# Designing a minibinder against Bifidobacterium IF-3

The target is translation initiation factor IF-3 from Bifidobacterium, possibly a single domain of it.

Target sequence: MRIGVIISDEPRINDEIRVSQVRLIGPNGEQVGVIATSVALNLAKEANLDLVEVAPNAKPPVAKLIDYGKFKYNEKIKAREGTVVIRAPRKSRRSASA

Starting minibinder: PSFRERLEDSVARLYARELRAIKRTGGNSEELKEAFIRVARTANRIVNSDDPDEIRRLIRELRGKTREFIRIYRRIMAAQ

Here is the predicted structure of the unmutated complex.
Amino acid sequence: MRIGVIISDEPRINDEIRVSQVRLIGPNGEQVGVIATSVALNLAKEANLDLVEVAPNAKPPVAKLIDYGKFKYNEKIKAREGTVVIRAPRKSRRSASA
Amino acid sequence: PSFRERLEDSVARLYARELRAIKRTGGNSEELKEAFIRVARTANRIVNSDDPDEIRRLIRELRGKTREFIRIYRRIMAAQ
Repeated sequence: MRIGVIISDEPRINDEIRVSQVRLIGPNGEQVGVIATSVALNLAKEANLDLVEVAPNAKPPVAKLIDYGKFKYNEKIKAREGTVVIRAPRKSRRSASA
Repeated sequence: PSFRERLEDSVARLYARELRAIKRTGGNSEELKEAFIRVARTANRIVNSDDPDEIRRLIRELRGKTREFIRIYRRIMAAQ
């Protein structure tokens, strides 16, 4: 439960999610149900989304597919200098053309 | 890659394609989201099954649910 996990105030994402199963919610609130974390991770990768553990204390934990790259970029800027997932407007393209 | 890994990759690609389709419709169609959920639940059962006969049956079921998702998607896109 404890304090160390919560101290950062950042949810676990992607490979930080260590449980074997999650209750998956799609990016538009799709209630997918309980699935293997490996499948959820593959899905996130294929959809160019992030898998974010939004309710770590649920049983099993709840994870949501989020276009977190854009959101995470903004959070990284707030928190520190830039471990930056850059999708600068002029770089190569929009973040997720899919 | 193992048979299991190939299944997981195929299922992940299917989910991604359907999630992108939902996004294209604006993400607000409950009918389309429910169709995706039926696909996803069947696909999840395939990945979790150790029974080849069950997997074959579920793959046939999955194909039907995927066709229904596409039918709904096309109807929504035609109305836009």

All structures and binding outcomes here are computed predictions, and none comes from an assay.

## Binder positions 8 and 34

Round 1 puts threonine in place of Glu8, in the binder's first helix. Judged against the parent, here the starting design, the variant's predicted hold on the target is far looser. Glu8 rests against the target's Val39, whereas the threonine variant cannot be placed on the target with confidence. Threonine is shorter, uncharged and less comfortable in a helix, so it may give up both reach and helical stability. Glu8 stays.

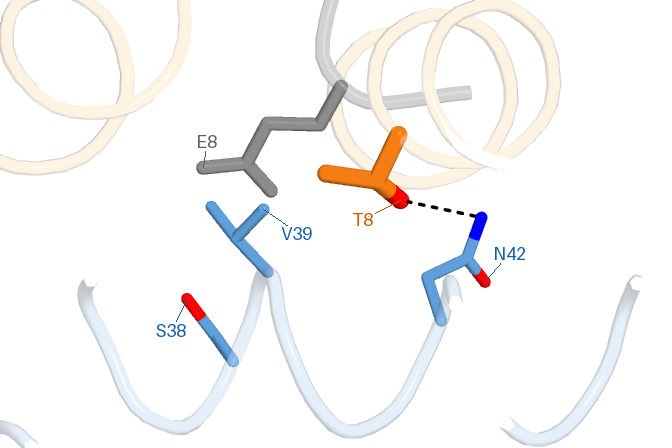
Threonine in place of Glu8 near the target's Ser38, Val39 and Asn42, with the old side chain gray, the new one orange and target residues blue. Each close-up shows one of several predicted models, with close polar atoms joined by dashes; only those that persist from model to model count as bonds in the text.

Round 2 tries arginine in place of Glu34, in the binder's second helix. Predicted binding strength seems level with the parent's. Neither side chain makes a lasting contact with the target, which probably explains why even a reversal of charge matters so little. The parent is unchanged.

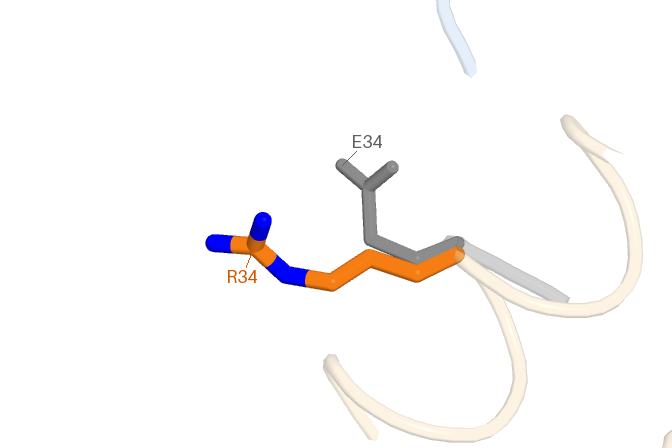
Arginine in place of Glu34, with no target residue close enough to be drawn.

## Beside the target's Pro27 and Leu43

Round 3 brings in isoleucine in place of Leu19, in the first helix. Predicted affinity goes up. Leucine sits against the target's Pro27 and Leu43. Isoleucine keeps those nonpolar partners, also meets Glu30, and forms a hydrogen bond from its backbone to the target's Asn28.

The rest of the interface adjusts too. The binder's Tyr15 and Ala40 come into contact with the target's Val32, and the binder's Asn44 moves its hydrogen bond from the backbone of Val34 to that of Val32, while the binder's Lys33 loses touch with Glu30. Since leucine and isoleucine differ in branching and not in size, the likely explanation is a shape that seats the binder better. The Ile19 variant becomes the parent.

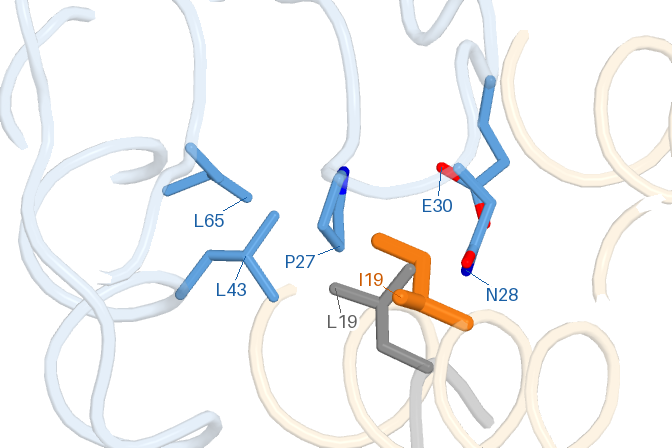
Isoleucine in place of Leu19 among the target's Pro27, Asn28, Glu30, Leu43 and Leu65.

Round 4 tests histidine in place of the new Ile19. In the prediction, this change hurts badly. Where isoleucine bridges the target's Pro27, Glu30 and Leu43, the histidine variant yields no reliable complex. A flat, polar ring is plausibly a poor match for a spot that accommodates aliphatic side chains. Ile19 is kept.

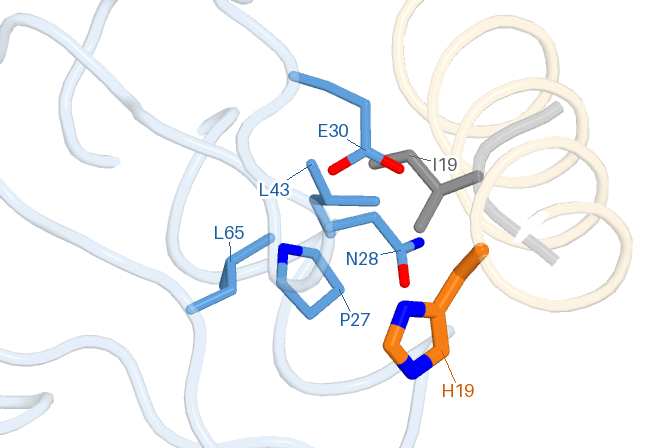
Histidine in place of Ile19, overlaid on the parent's pose near the target's Pro27, Asn28, Glu30, Leu43 and Leu65.

## The first helix against the target's helix

Round 5 puts glycine in place of the binder's Ala12. The variant's modelled grip is much looser than the parent's. The alanine methyl group nestles against the target's Asn42 and Leu43, and without it the binding position becomes uncertain. Glycine probably removes a close-fitting contact and also makes the helix more flexible. The replacement is dropped.

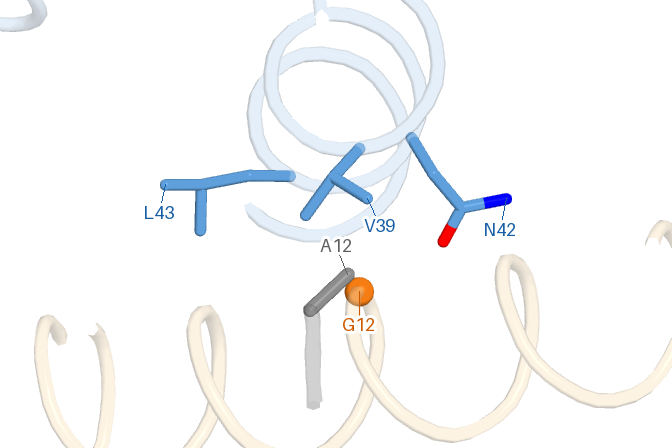
Glycine in place of Ala12 beside the target's Val39, Asn42 and Leu43.

Round 6 moves one turn along, with valine in place of Ala16. Computed binding strength falls far below the parent's. Ala16 lies against the target's Glu46, but no dependable arrangement emerges with valine. If the helices approach closely here, the extra methyl groups could be enough to push them apart. Alanine remains.

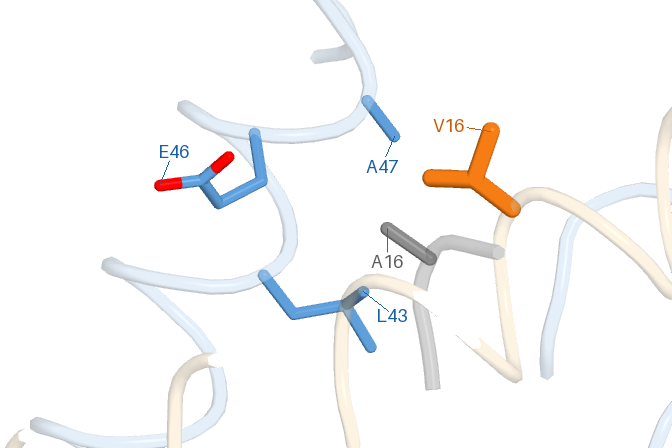
Valine in place of Ala16, overlaid on the parent's pose by the target's Leu43, Glu46 and Ala47.

Round 7 tries phenylalanine in place of the same Ala16. Predicted affinity drops sharply. The alanine's contact with the target's Glu46 gives way to a complex that cannot be modelled with confidence. Phenylalanine and valine have very different shapes, yet both exceed alanine in size, so lack of room is the simplest reading. The parent stands.

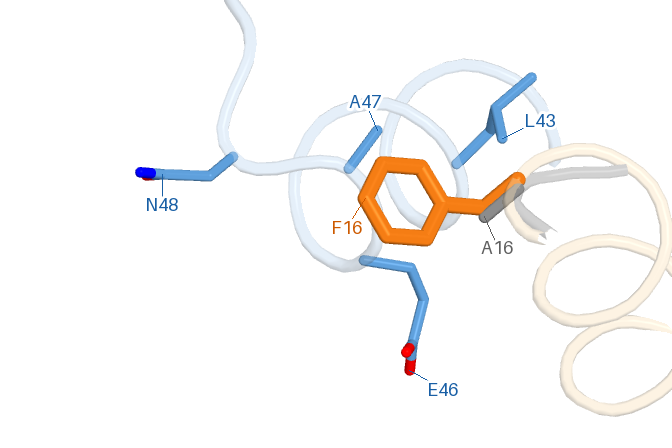
Phenylalanine in place of Ala16, overlaid on the parent's pose by the target's Leu43, Glu46, Ala47 and Asn48.

Round 8 returns to position 12, with leucine in place of alanine. The change is predicted to do considerable harm. Ala12 fits against the target's Asn42 and Leu43, while the leucine variant has no well-defined seat. Leucine suits helices, so crowding is a likelier cause than a weakened helix. Together with the glycine result, this suggests a space about the size of a methyl group, and Ala12 is retained.

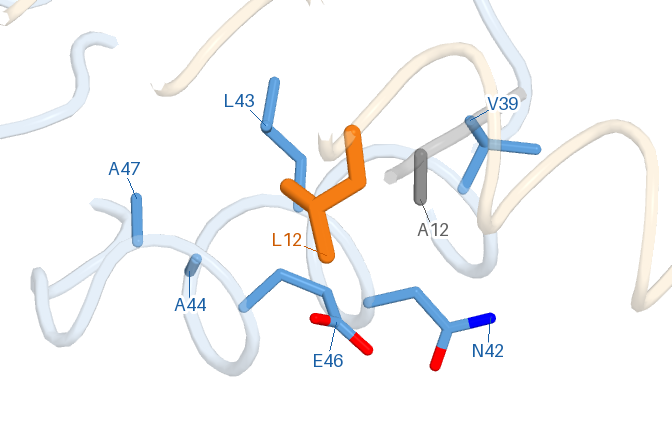
Leucine in place of Ala12, overlaid on the parent's pose among the target's Val39, Asn42, Leu43 and Glu46.

## The second helix and the target's strand

Round 9 puts isoleucine in place of Phe36, in the binder's second helix. Against the parent, the expected hold is far looser. Phe36 contacts the target's Glu30 in a loop and Val32 in the adjoining strand, and the isoleucine variant finds no convincing position. Being hydrophobic is evidently not enough, perhaps because a smaller, branched side chain cannot cover the same surface as the ring. Phe36 stays.

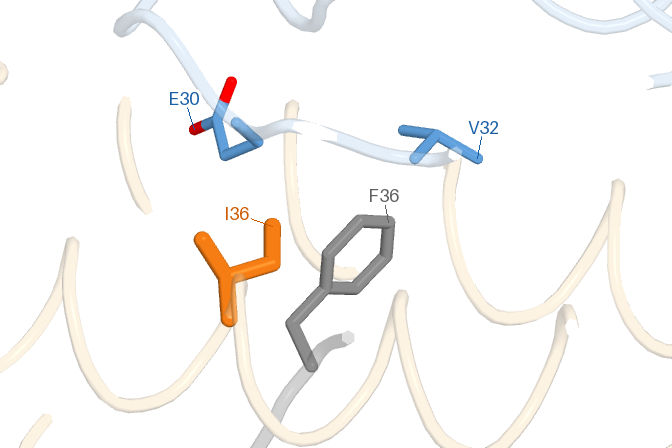
Isoleucine in place of Phe36 next to the target's Glu30 and Val32.

Round 10 tests arginine in place of Phe36. Modelled binding strength is much lower than the parent's. Arginine could in principle pair with the target's Glu30, but the prediction offers no trustworthy complex to show such a pairing. A flexible, charged chain probably cannot reproduce the ring's nonpolar contact with Val32. It is not adopted.

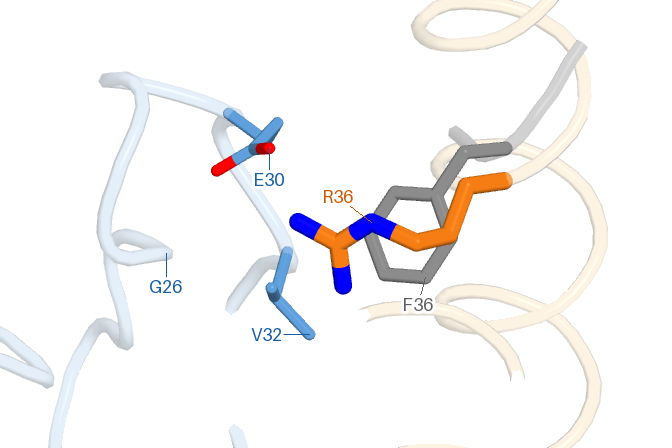
Arginine in place of Phe36 near the target's Gly26, Glu30 and Val32.

Round 11 introduces arginine in place of Asn44, farther along the second helix. Predicted affinity goes down steeply. The binder's Asn44 hydrogen-bonds to the backbone of the target's Val32, whereas the arginine variant's placement is unresolved. A short amide is well suited to meeting a strand's backbone, and arginine may be too long to do so from the same distance. Asn44 is kept.

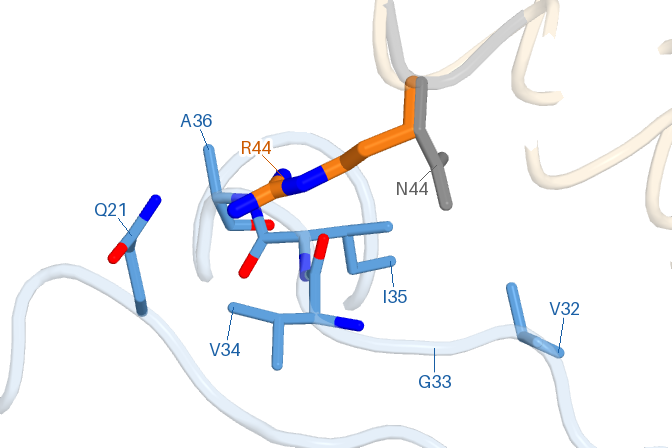
Arginine in place of Asn44, overlaid on the parent's pose along the target's Val32, Gly33, Val34 and Ile35.

## Contacts along both helices

Round 12 puts lysine in place of Arg13, in the first helix. The change seems to do essentially nothing to predicted binding. Both side chains lie against the target's Glu46, and both are long and positively charged, which may make them interchangeable beside an acidic residue. The binder's Asp9 loses its hydrogen bond to the target's Asn42 and ends up near the like charge of Glu46, with no clear net cost. The parent keeps Arg13.

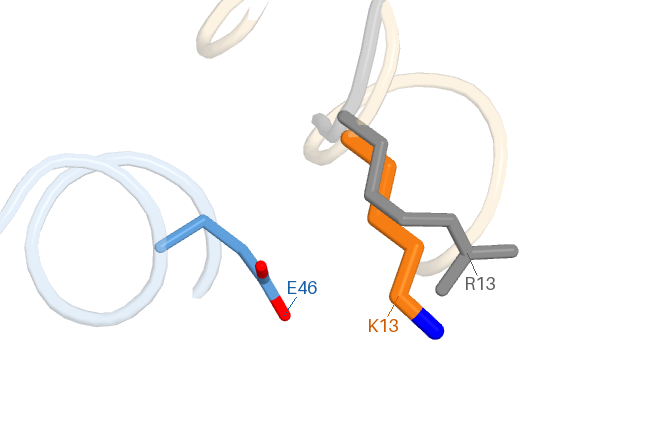
Lysine in place of Arg13 beside the target's Glu46.

Round 13 tries tyrosine in place of the binder's Phe36. The computed hold is far looser than the parent's. Phenylalanine's contacts with the target's Glu30 and Val32 give way to an uncertain binding mode, although only a hydroxyl group is added. That group may lack room or a hydrogen-bonding partner. Alongside isoleucine and arginine, this points to a site that is particular about both shape and polarity, and Phe36 again remains.

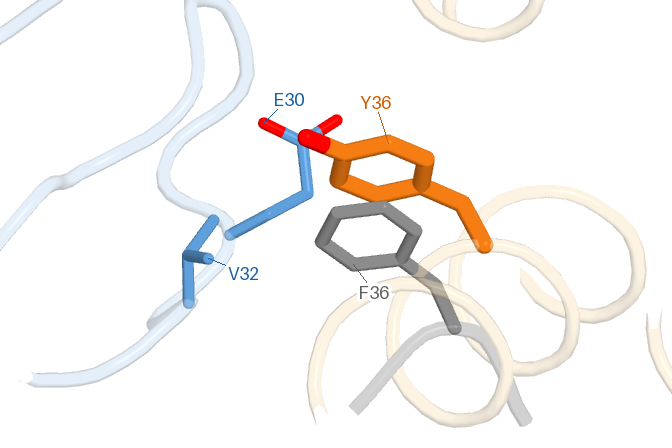
Tyrosine in place of Phe36 next to the target's Glu30 and Val32.

Round 14 puts glycine in place of the binder's Glu8. Predicted binding strength is far lower. In the current parent, Glu8 hydrogen-bonds to the target's Ser38 as well as touching Val39, while the glycine variant has no reliable docking position. Like threonine, glycine lacks glutamate's reach and charge and favors a helix less, so these rounds cannot separate the possible causes. Glu8 is retained.

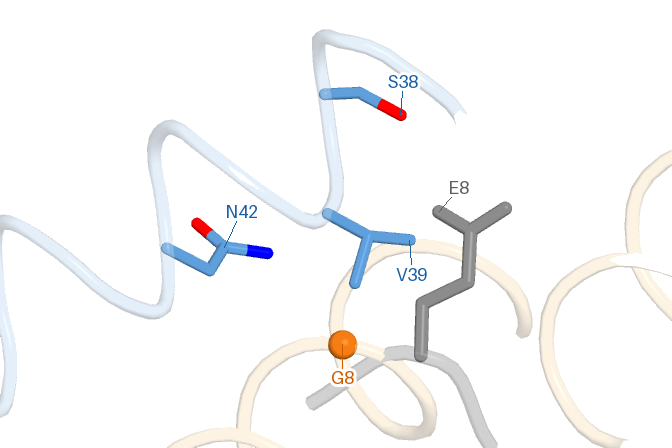
Glycine in place of Glu8 near the target's Ser38, Val39 and Asn42.

## Around the target's Asn28 and Gln31

Round 15 brings in aspartate in place of Lys23, late in the first helix. Predicted affinity rises. Both residues only graze the target's Asn28, so the direct contact does not explain the result. Elsewhere, the binder's Arg20 reaches the target's Ala47 and its Lys33 regains Glu30, while its Ala40 leaves Val32. The change in charge or length may shift the fit a little. Asp23 is carried forward with Ile19.

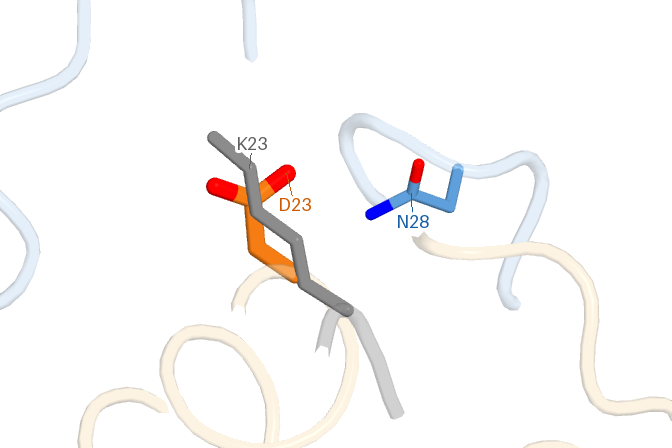
Aspartate in place of Lys23 near the target's Asn28.

Round 16 tests glycine in place of Ile37, in the second helix. The change is predicted to help. Isoleucine leans on the target's Gln31, which glycine only brushes. Meanwhile the binder's Asp23 forms a hydrogen bond to Asn28 and its Ala40 returns to Val32, although its Arg20 no longer rests against Ala47 and its Ile22 leaves Asn28. Removing bulk may let the binder settle more favorably, despite glycine's usual cost in a helix. Gly37 is carried forward.

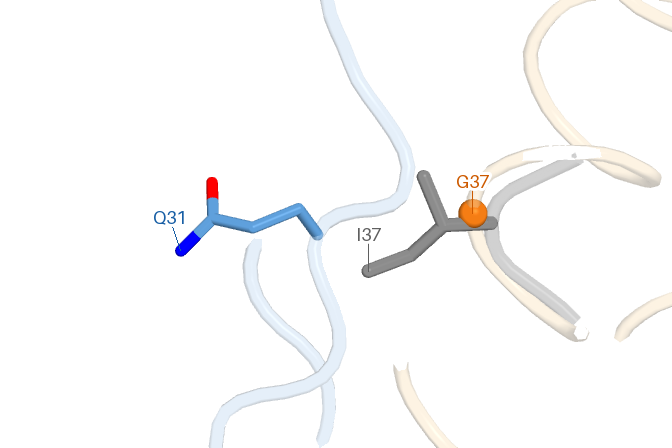
Glycine in place of Ile37 beside the target's Gln31.

## The interface as a whole

The best design overall combines Ile19, Asp23 and Gly37. It is predicted to bind far better than the starting design, and its interface is modelled with confidence.

Final sequence: PSFRERLEDSVARLYAREIRAIDRTGGNSEELKEAFGRVARTANRIVNSDDPDEIRRLIRELRGKTREFIRIYRRIMAAQ

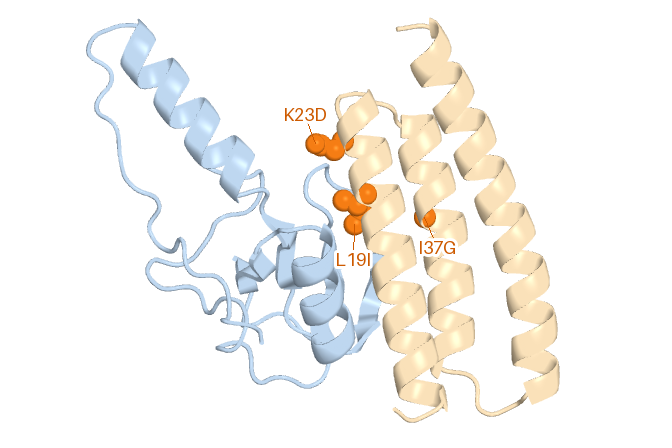
The whole final complex, with the target pale blue, the binder pale orange and the side chains that differ from the start as orange spheres.

Against the target's helix, the predictions favor alanine at binder positions 12 and 16, facing Asn42, Leu43, Glu46 and Ala47. They favor glutamate at 8 beside Val39, and accept either arginine or lysine at 13 beside Glu46. Position 19 does best with isoleucine against Pro27 and Leu43. The binder's Tyr15 also touches Leu43 and Val32, and its Asp9 and Arg20 hydrogen-bond to Asn42 and the backbone of Ala47, though these positions are untested.

Along the target's loop and strand, the predictions favor phenylalanine at binder position 36 over Glu30 and Val32, and asparagine at 44 to meet the backbone of Val32. They prefer aspartate to lysine at 23 near Asn28, and glycine to isoleucine at 37 near Gln31. They argue against extra bulk at 12 or 16, glycine at 12, threonine or glycine at 8, histidine at 19, arginine at 44, and replacing Phe36, even with tyrosine.